# Mutating a minibinder against ribosome hibernation promoting factor

An arginine stands at the end of a strand, beside a loop histidine, on the ribosome hibernation promoting factor of Ectothiorhodospiraceae. A 74-residue minibinder faces this target's strands with its second and third helices.

The target sequence, possibly a single domain, is: MHINLTGRHVDISPGLKSFVMQKLERVVRHFDQITNMHVIVSAEKQSHRAEATWHVAGADMFAEASHPDLRGAITVLIDRIDGQVRKHKDKKSDHDRTKVDNLALREKADRQADESEREVEDDA

The starting binder is: PLREIEKALETLRKLGPKHPLYKRHSFNLKLYIYEKIGPINKEKAERAVDKLAEAVKNGELSKETIREIMRILQ

Backbone model:
Amino acid sequence: MHINLTGRHVDISPGLKSFVMQKLERVVRHFDQITNMHVIVSAEKQSHRAEATWHVAGADMFAEASHPDLRGAITVLIDRIDGQVRKHKDKKSDHDRTKVDNLALREKADRQADESEREVEDDA
Amino acid sequence: PLREIEKALETLRKLGPKHPLYKRHSFNLKLYIYEKIGPINKEKAERAVDKLAEAVKNGELSKETIREIMRILQ
Repeated sequence: MHINLTGRHVDISPGLKSFVMQKLERVVRHFDQITNMHVIVSAEKQSHRAEATWHVAGADMFAEASHPDLRGAITVLIDRIDGQVRKHKDKKSDHDRTKVDNLALREKADRQADESEREVEDDA
Repeated sequence: PLREIEKALETLRKLGPKHPLYKRHSFNLKLYIYEKIGPINKEKAERAVDKLAEAVKNGELSKETIREIMRILQ
């Protein structure tokens, strides 16, 4: 799995990157459909925010979390990623989920995170 | 990249903060600004993203705010 980690007012140390990788490997080990993930971590006034997008089985997913601590925000984010990935797997097991929130309209992204040209032009 | 960023900002404004894709589109636009402007001028990219993030958080991405963001990037 490839993870792009970007800091907004946060230094991305090798230790921080290792922490994120280690936590995410535990989640993605059971869901090998996830090949790329983009994460932005941000320092705000009195809190930290972590946001992520990833692609799984024809769907683009998004999660966010906030916490007073940076590592806390990442931990909460990863728990939310885990929950969304598990829900998505359960929907697939039920087969034939025709309208999965319309989020997965026509997104045939080759590398969804690098391409924003079509998403901003969609009416949805 | 400035024209593409401006078009993306207008699309996000028209999408509206209640749309289920709003936060994801906002995230992708922040990433685009970092990717395209960051190597040229990291401070401009950060200031623009900060302005966008504040507007998205408040649900108030107006045409005036878009003009301010574009001024930062120029």

All structures and outcomes here are computed predictions, untested by experiment.

## His25Met

Problem: What does His25Met do in the binder's second helix?

Solution: It is predicted to be neutral. His25 has no steady partner, and although methionine reaches target Leu105, the contact brings no evident benefit. The starting design stays.

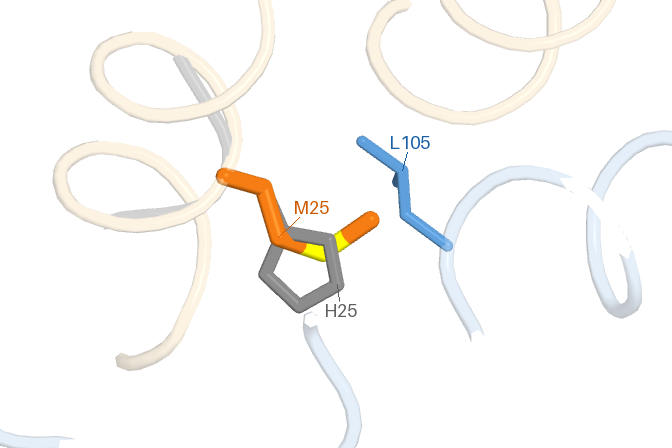
His25Met is shown with target Leu105, the old side chain in gray, the new in orange and the target in blue. These views use one predicted model apiece and draw its polar contacts as dashes; the text follows the consensus of the predictions, so the two can differ.

## Glu46Asp

Problem: What follows from Glu46Asp, a shorter acid in helix 3?

Solution: Predicted affinity increases greatly, making this the best design so far. Glutamate only grazes target His9, whereas aspartate rests against it. The binder shifts, its Lys42 gaining a hydrogen bond to the target's Gly7 backbone and its Val49 meeting target Arg8. These indirect gains may explain the benefit.

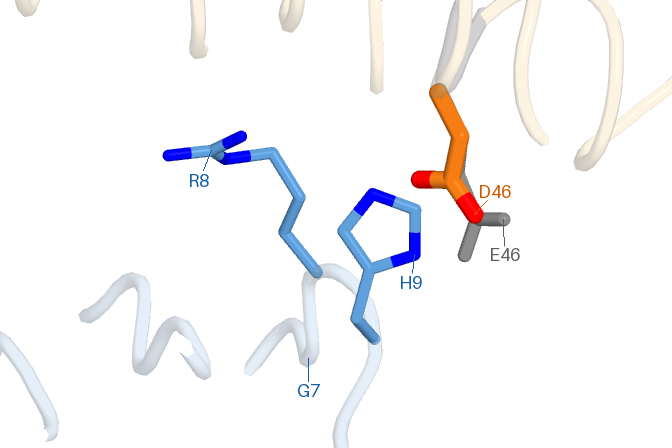
Glu46Asp appears with target Gly7, Arg8 and His9.

## Val49Thr

Problem: How does Val49Thr, introducing a hydroxyl in helix 3, fare?

Solution: The modelled interaction gets weaker, so valine stays. Threonine keeps valine's contact with target Arg8 and adds hydrogen bonding, but binder Tyr34 leaves target Ile40 and binder Asp46 leaves target His9. The shift may cost more than the bonds repay.

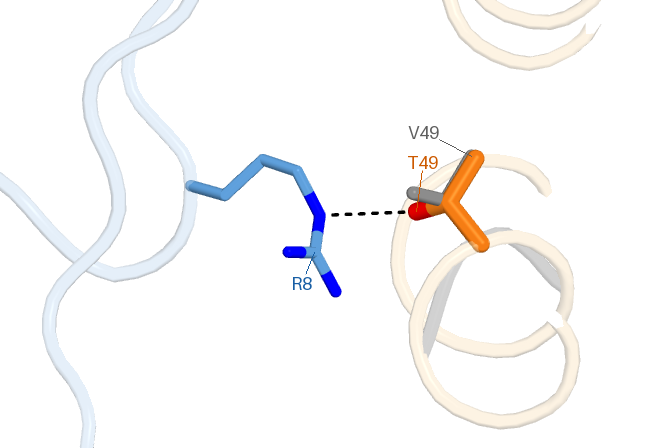
Val49Thr is drawn with target Arg8.

## Leu31His

Problem: What happens when Leu31His puts a polar ring in helix 2?

Solution: Predicted affinity is about unchanged, and leucine stays. Like leucine, histidine lies against target His38. It also hydrogen-bonds to that residue and touches target Asn4, without apparent advantage.

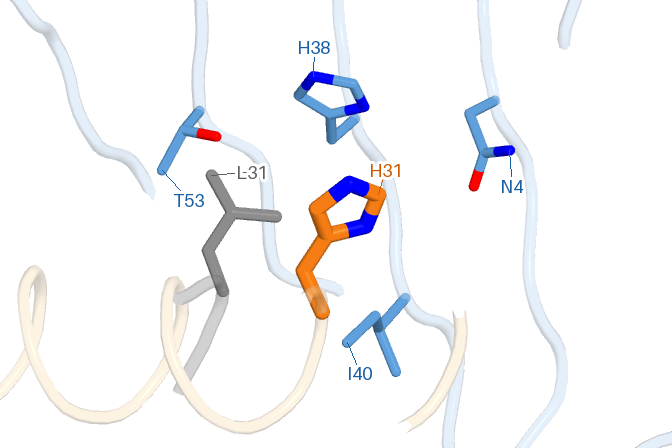
Leu31His appears with target Asn4, His38, Ile40 and Thr53.

## Asp46Leu

Problem: What comes of Asp46Leu, making this helix 3 position hydrophobic?

Solution: This variant is far less likely to bind, by the model, and is dropped. Leucine still touches target His9 and adds Arg8, but binder Tyr34 and Val49 lose Arg8, and binder Lys42 loses its hydrogen bond. Aspartate seems to seat the helix better than either glutamate or leucine.

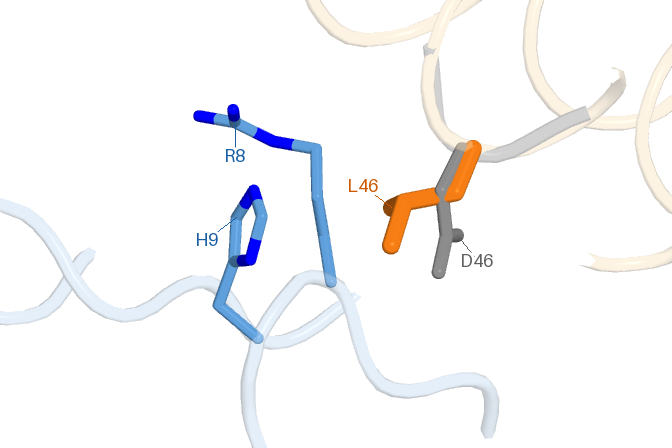
Asp46Leu is shown with target Arg8 and His9.

## Leu31Gln

Problem: How does the flexible amide of Leu31Gln compare in helix 2?

Solution: The modelled interaction holds roughly steady, so leucine remains. Glutamine preserves the contact with target His38 and hydrogen-bonds to target Asn4, perhaps merely replacing bonds to water.

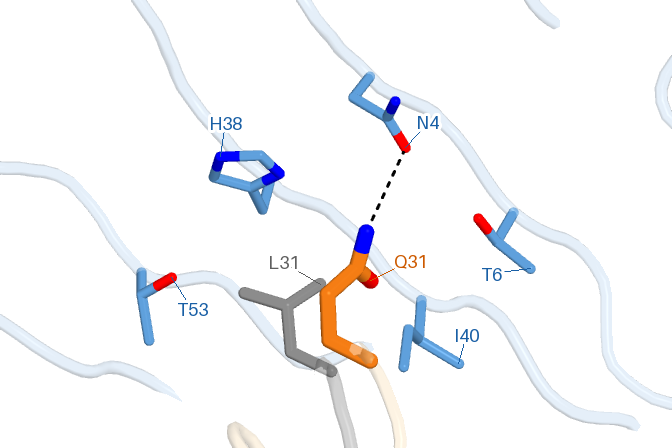
Leu31Gln appears with target Asn4, Thr6, His38, Ile40 and Thr53.

## Asn28Arg

Problem: What does Asn28Arg, a long positive side chain in helix 2, change?

Solution: Predicted affinity increases, and this becomes the best design so far. Asparagine only brushes target Thr53 and Leu105, while arginine forms a salt bridge with target Asp60, the likely source of the gain. Binder Asp46 loses its contact with target His9, suggesting that this contact is dispensable.

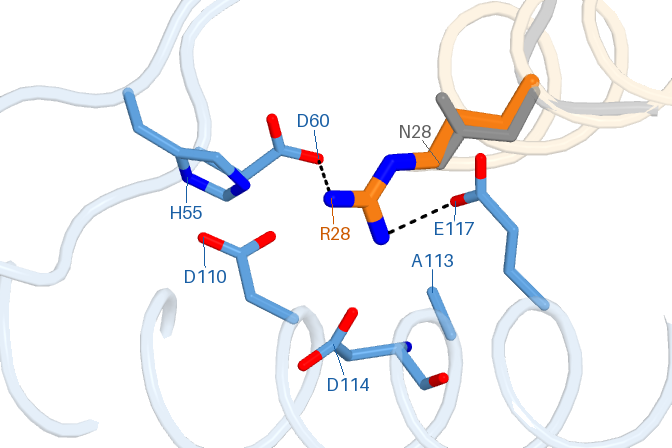
Asn28Arg is drawn with target residues including His55, Asp60 and Asp110.

## Asp50Gly

Problem: What happens when Asp50Gly removes a helix 3 side chain?

Solution: The mutation is predicted to be strongly deleterious and is discarded. Aspartate forms a salt bridge with target Arg8 and both touches and hydrogen-bonds to target His9. Glycine retains only a faint contact with Arg8 and may also loosen the helix.

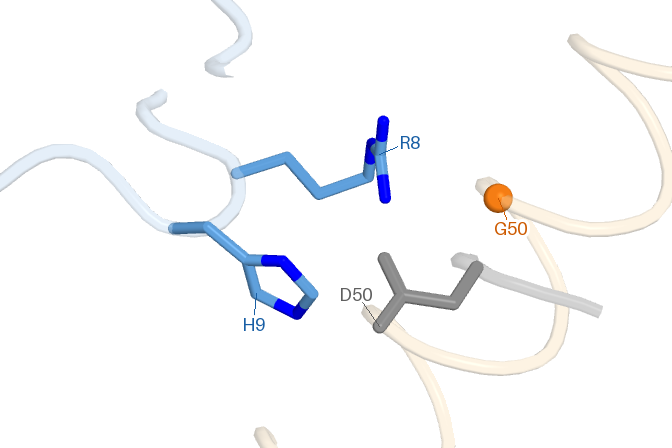
Asp50Gly appears with target Arg8 and His9.

## His25Glu

Problem: How does His25Glu, adding an acid to helix 2, fare?

Solution: The variant is more likely to bind, by the model, and becomes the best design so far. Neither histidine nor glutamate touches the target steadily, so direct contacts do not explain the gain.

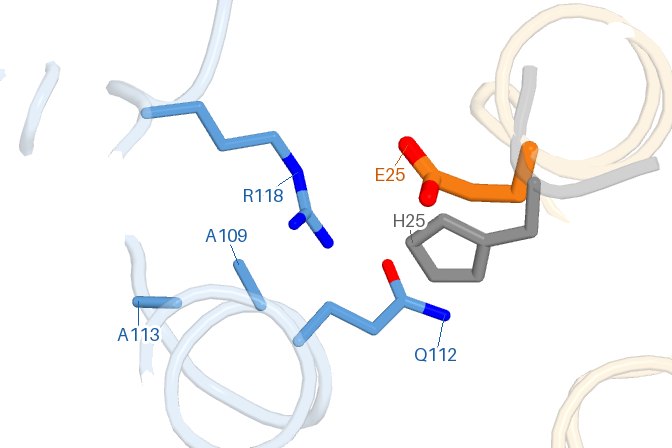
His25Glu is shown with target Ala109, Gln112, Ala113 and Arg118.

## Phe27Met

Problem: What follows when Phe27Met trades a helix 2 ring for a flexible chain?

Solution: The trade is predicted to be neutral, and phenylalanine stays. Both side chains cover target Val39, Ile40, Glu51, Ala52, Thr53 and Phe62, suggesting that hydrophobic bulk matters more here than aromaticity.

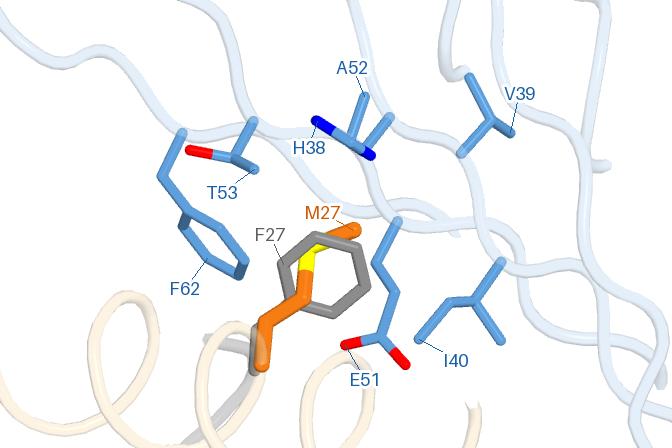
Phe27Met appears with target residues including Ile40, Thr53 and Phe62.

## Arg24Ser

Problem: What is the effect of Arg24Ser, a small polar replacement in helix 2?

Solution: Predicted affinity decreases, so arginine is kept. It lies against target Asp60 and Phe62 and hydrogen-bonds to the Asp60 backbone. Serine retains only Phe62, probably for lack of reach.

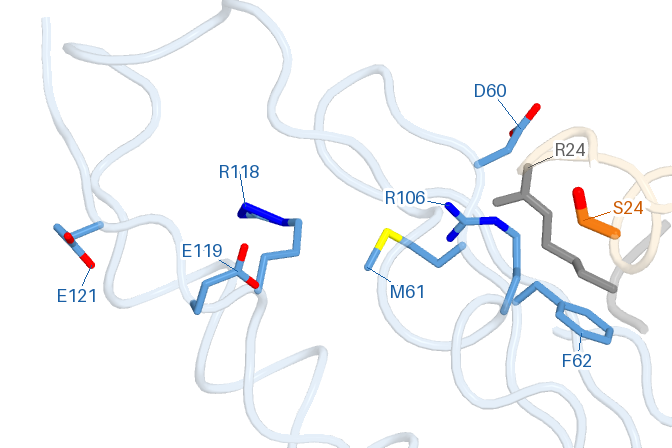
Arg24Ser is drawn with target residues including Asp60, Met61 and Phe62.

## Tyr34Asn

Problem: How does Tyr34Asn, exchanging a helix 2 ring for an amide, turn out?

Solution: By the model, this variant is far less likely to bind, and it is set aside. Tyrosine spans target Thr6, Arg8 and Ile40. Asparagine may be too small to do so, but the binder cannot be placed reliably, leaving its contacts unknown.

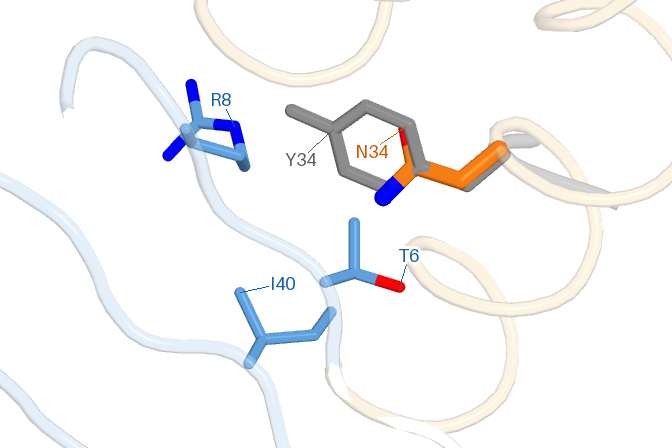
Tyr34Asn appears with target Thr6, Arg8 and Ile40.

## Lys42Glu

Problem: What does the charge reversal Lys42Glu do in helix 3?

Solution: The modelled interaction gets much weaker, so lysine stays. Lysine can donate a hydrogen bond to the target's Gly7 backbone, whereas glutamate's carboxylate cannot and finds no steady partner. Binder Arg28 also loses its packing against target Asp60.

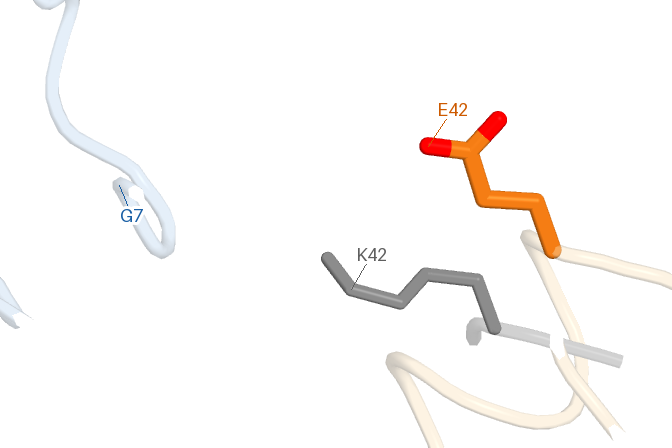
Lys42Glu is shown with target Gly7.

## Tyr34Val

Problem: What comes of Tyr34Val, a compact hydrophobic replacement in helix 2?

Solution: Predicted affinity decreases sharply, and tyrosine remains. Valine only skims target Thr6, Arg8 and Ile40, which the ring covers. In the shifted pose, binder Glu35 bonds to target His38 and binder Asp46 to target Arg8, but the binder's Lys42 hydrogen bond and Arg28 packing disappear. Both replacements at position 34 point to a need for size.

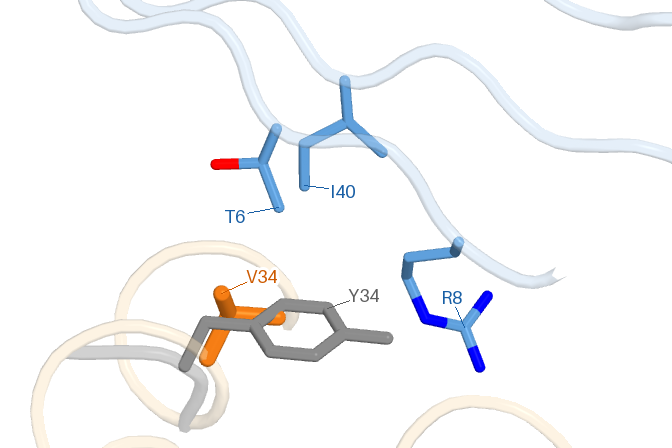
Tyr34Val is drawn with target Thr6, Arg8 and Ile40.

## Lys42Arg

Problem: What happens with Lys42Arg, which keeps this helix 3 position positive?

Solution: It is predicted to be strongly deleterious and is not kept. Arginine bonds to the target's Gly7 backbone as lysine does, so the contacts leave the loss unexplained. Charge and that bond alone appear insufficient.

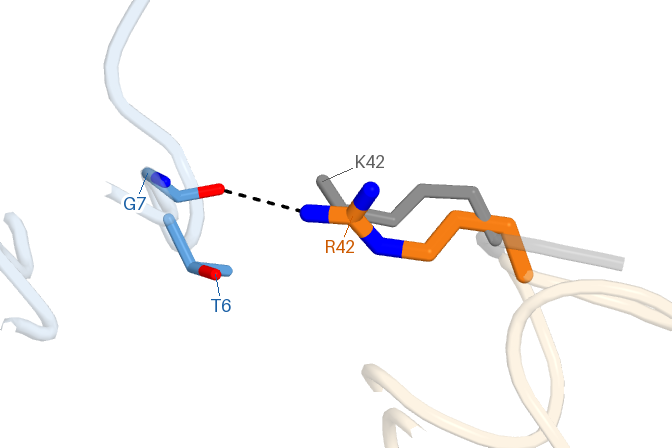
Lys42Arg appears with target Thr6 and Gly7.

## Leu31Tyr

Problem: How does Leu31Tyr, adding an aromatic ring to helix 2, compare?

Solution: The modelled interaction gets weaker, and leucine stays. Leucine now touches target His38 and Ile40. Tyrosine gives up Ile40, reaches target Asn4 and hydrogen-bonds to His38. Histidine makes similar contacts without penalty in an earlier design, so tyrosine's bulk may be responsible.

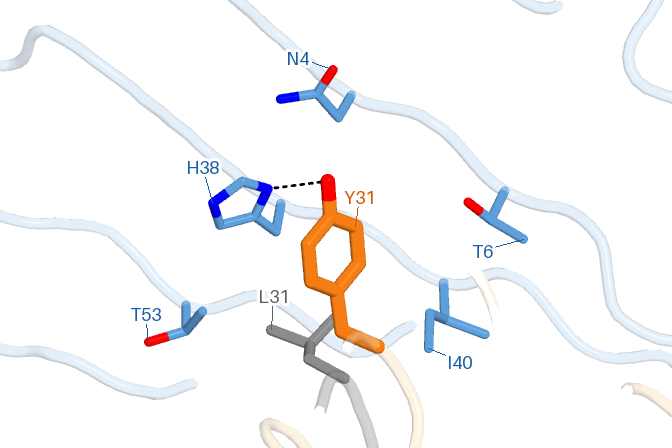
Leu31Tyr is shown with target Asn4, Thr6, His38, Ile40 and Thr53.

## The design with Glu46Asp, Asn28Arg and His25Glu

The best design overall carries these three mutations. It has a confidently predicted interface and is far more likely to bind than the start, by the model.

Its sequence is: PLREIEKALETLRKLGPKHPLYKRESFRLKLYIYEKIGPINKEKADRAVDKLAEAVKNGELSKETIREIMRILQ

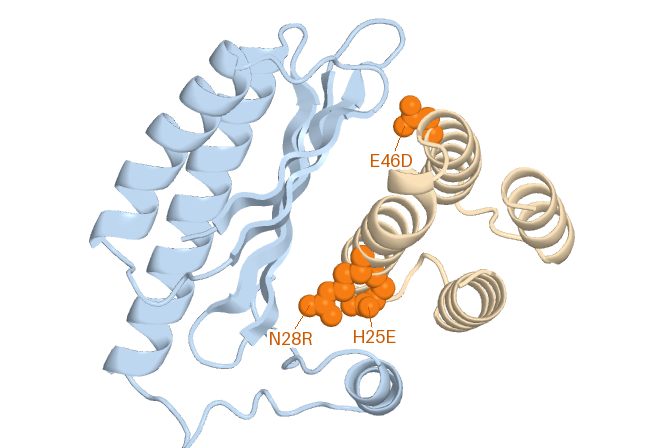
The whole complex shows the target in pale blue and the binder in pale orange, with mutated side chains as orange spheres.

Around target Gly7, Arg8 and His9, the predictions favor a binder with a large ring at Tyr34, lysine specifically at 42, valine over threonine at 49, and short acids at 46 and 50. Across the strands, they favor phenylalanine or methionine at binder position 27 and a medium-sized side chain at 31. Arginines at binder positions 24 and 28 suit target Asp60, while binder Glu25 helps for unclear reasons. Binder Lys23 and Lys30 form salt bridges with target Glu64 and Glu51, respectively, though no variant tests them.

The predictions argue against shrinking binder residues 24, 34 or 50, and against leucine at 46 or tyrosine at 31. Because the pose shifts so readily, they favor preserving the whole set of contacts over adding a local hydrogen bond.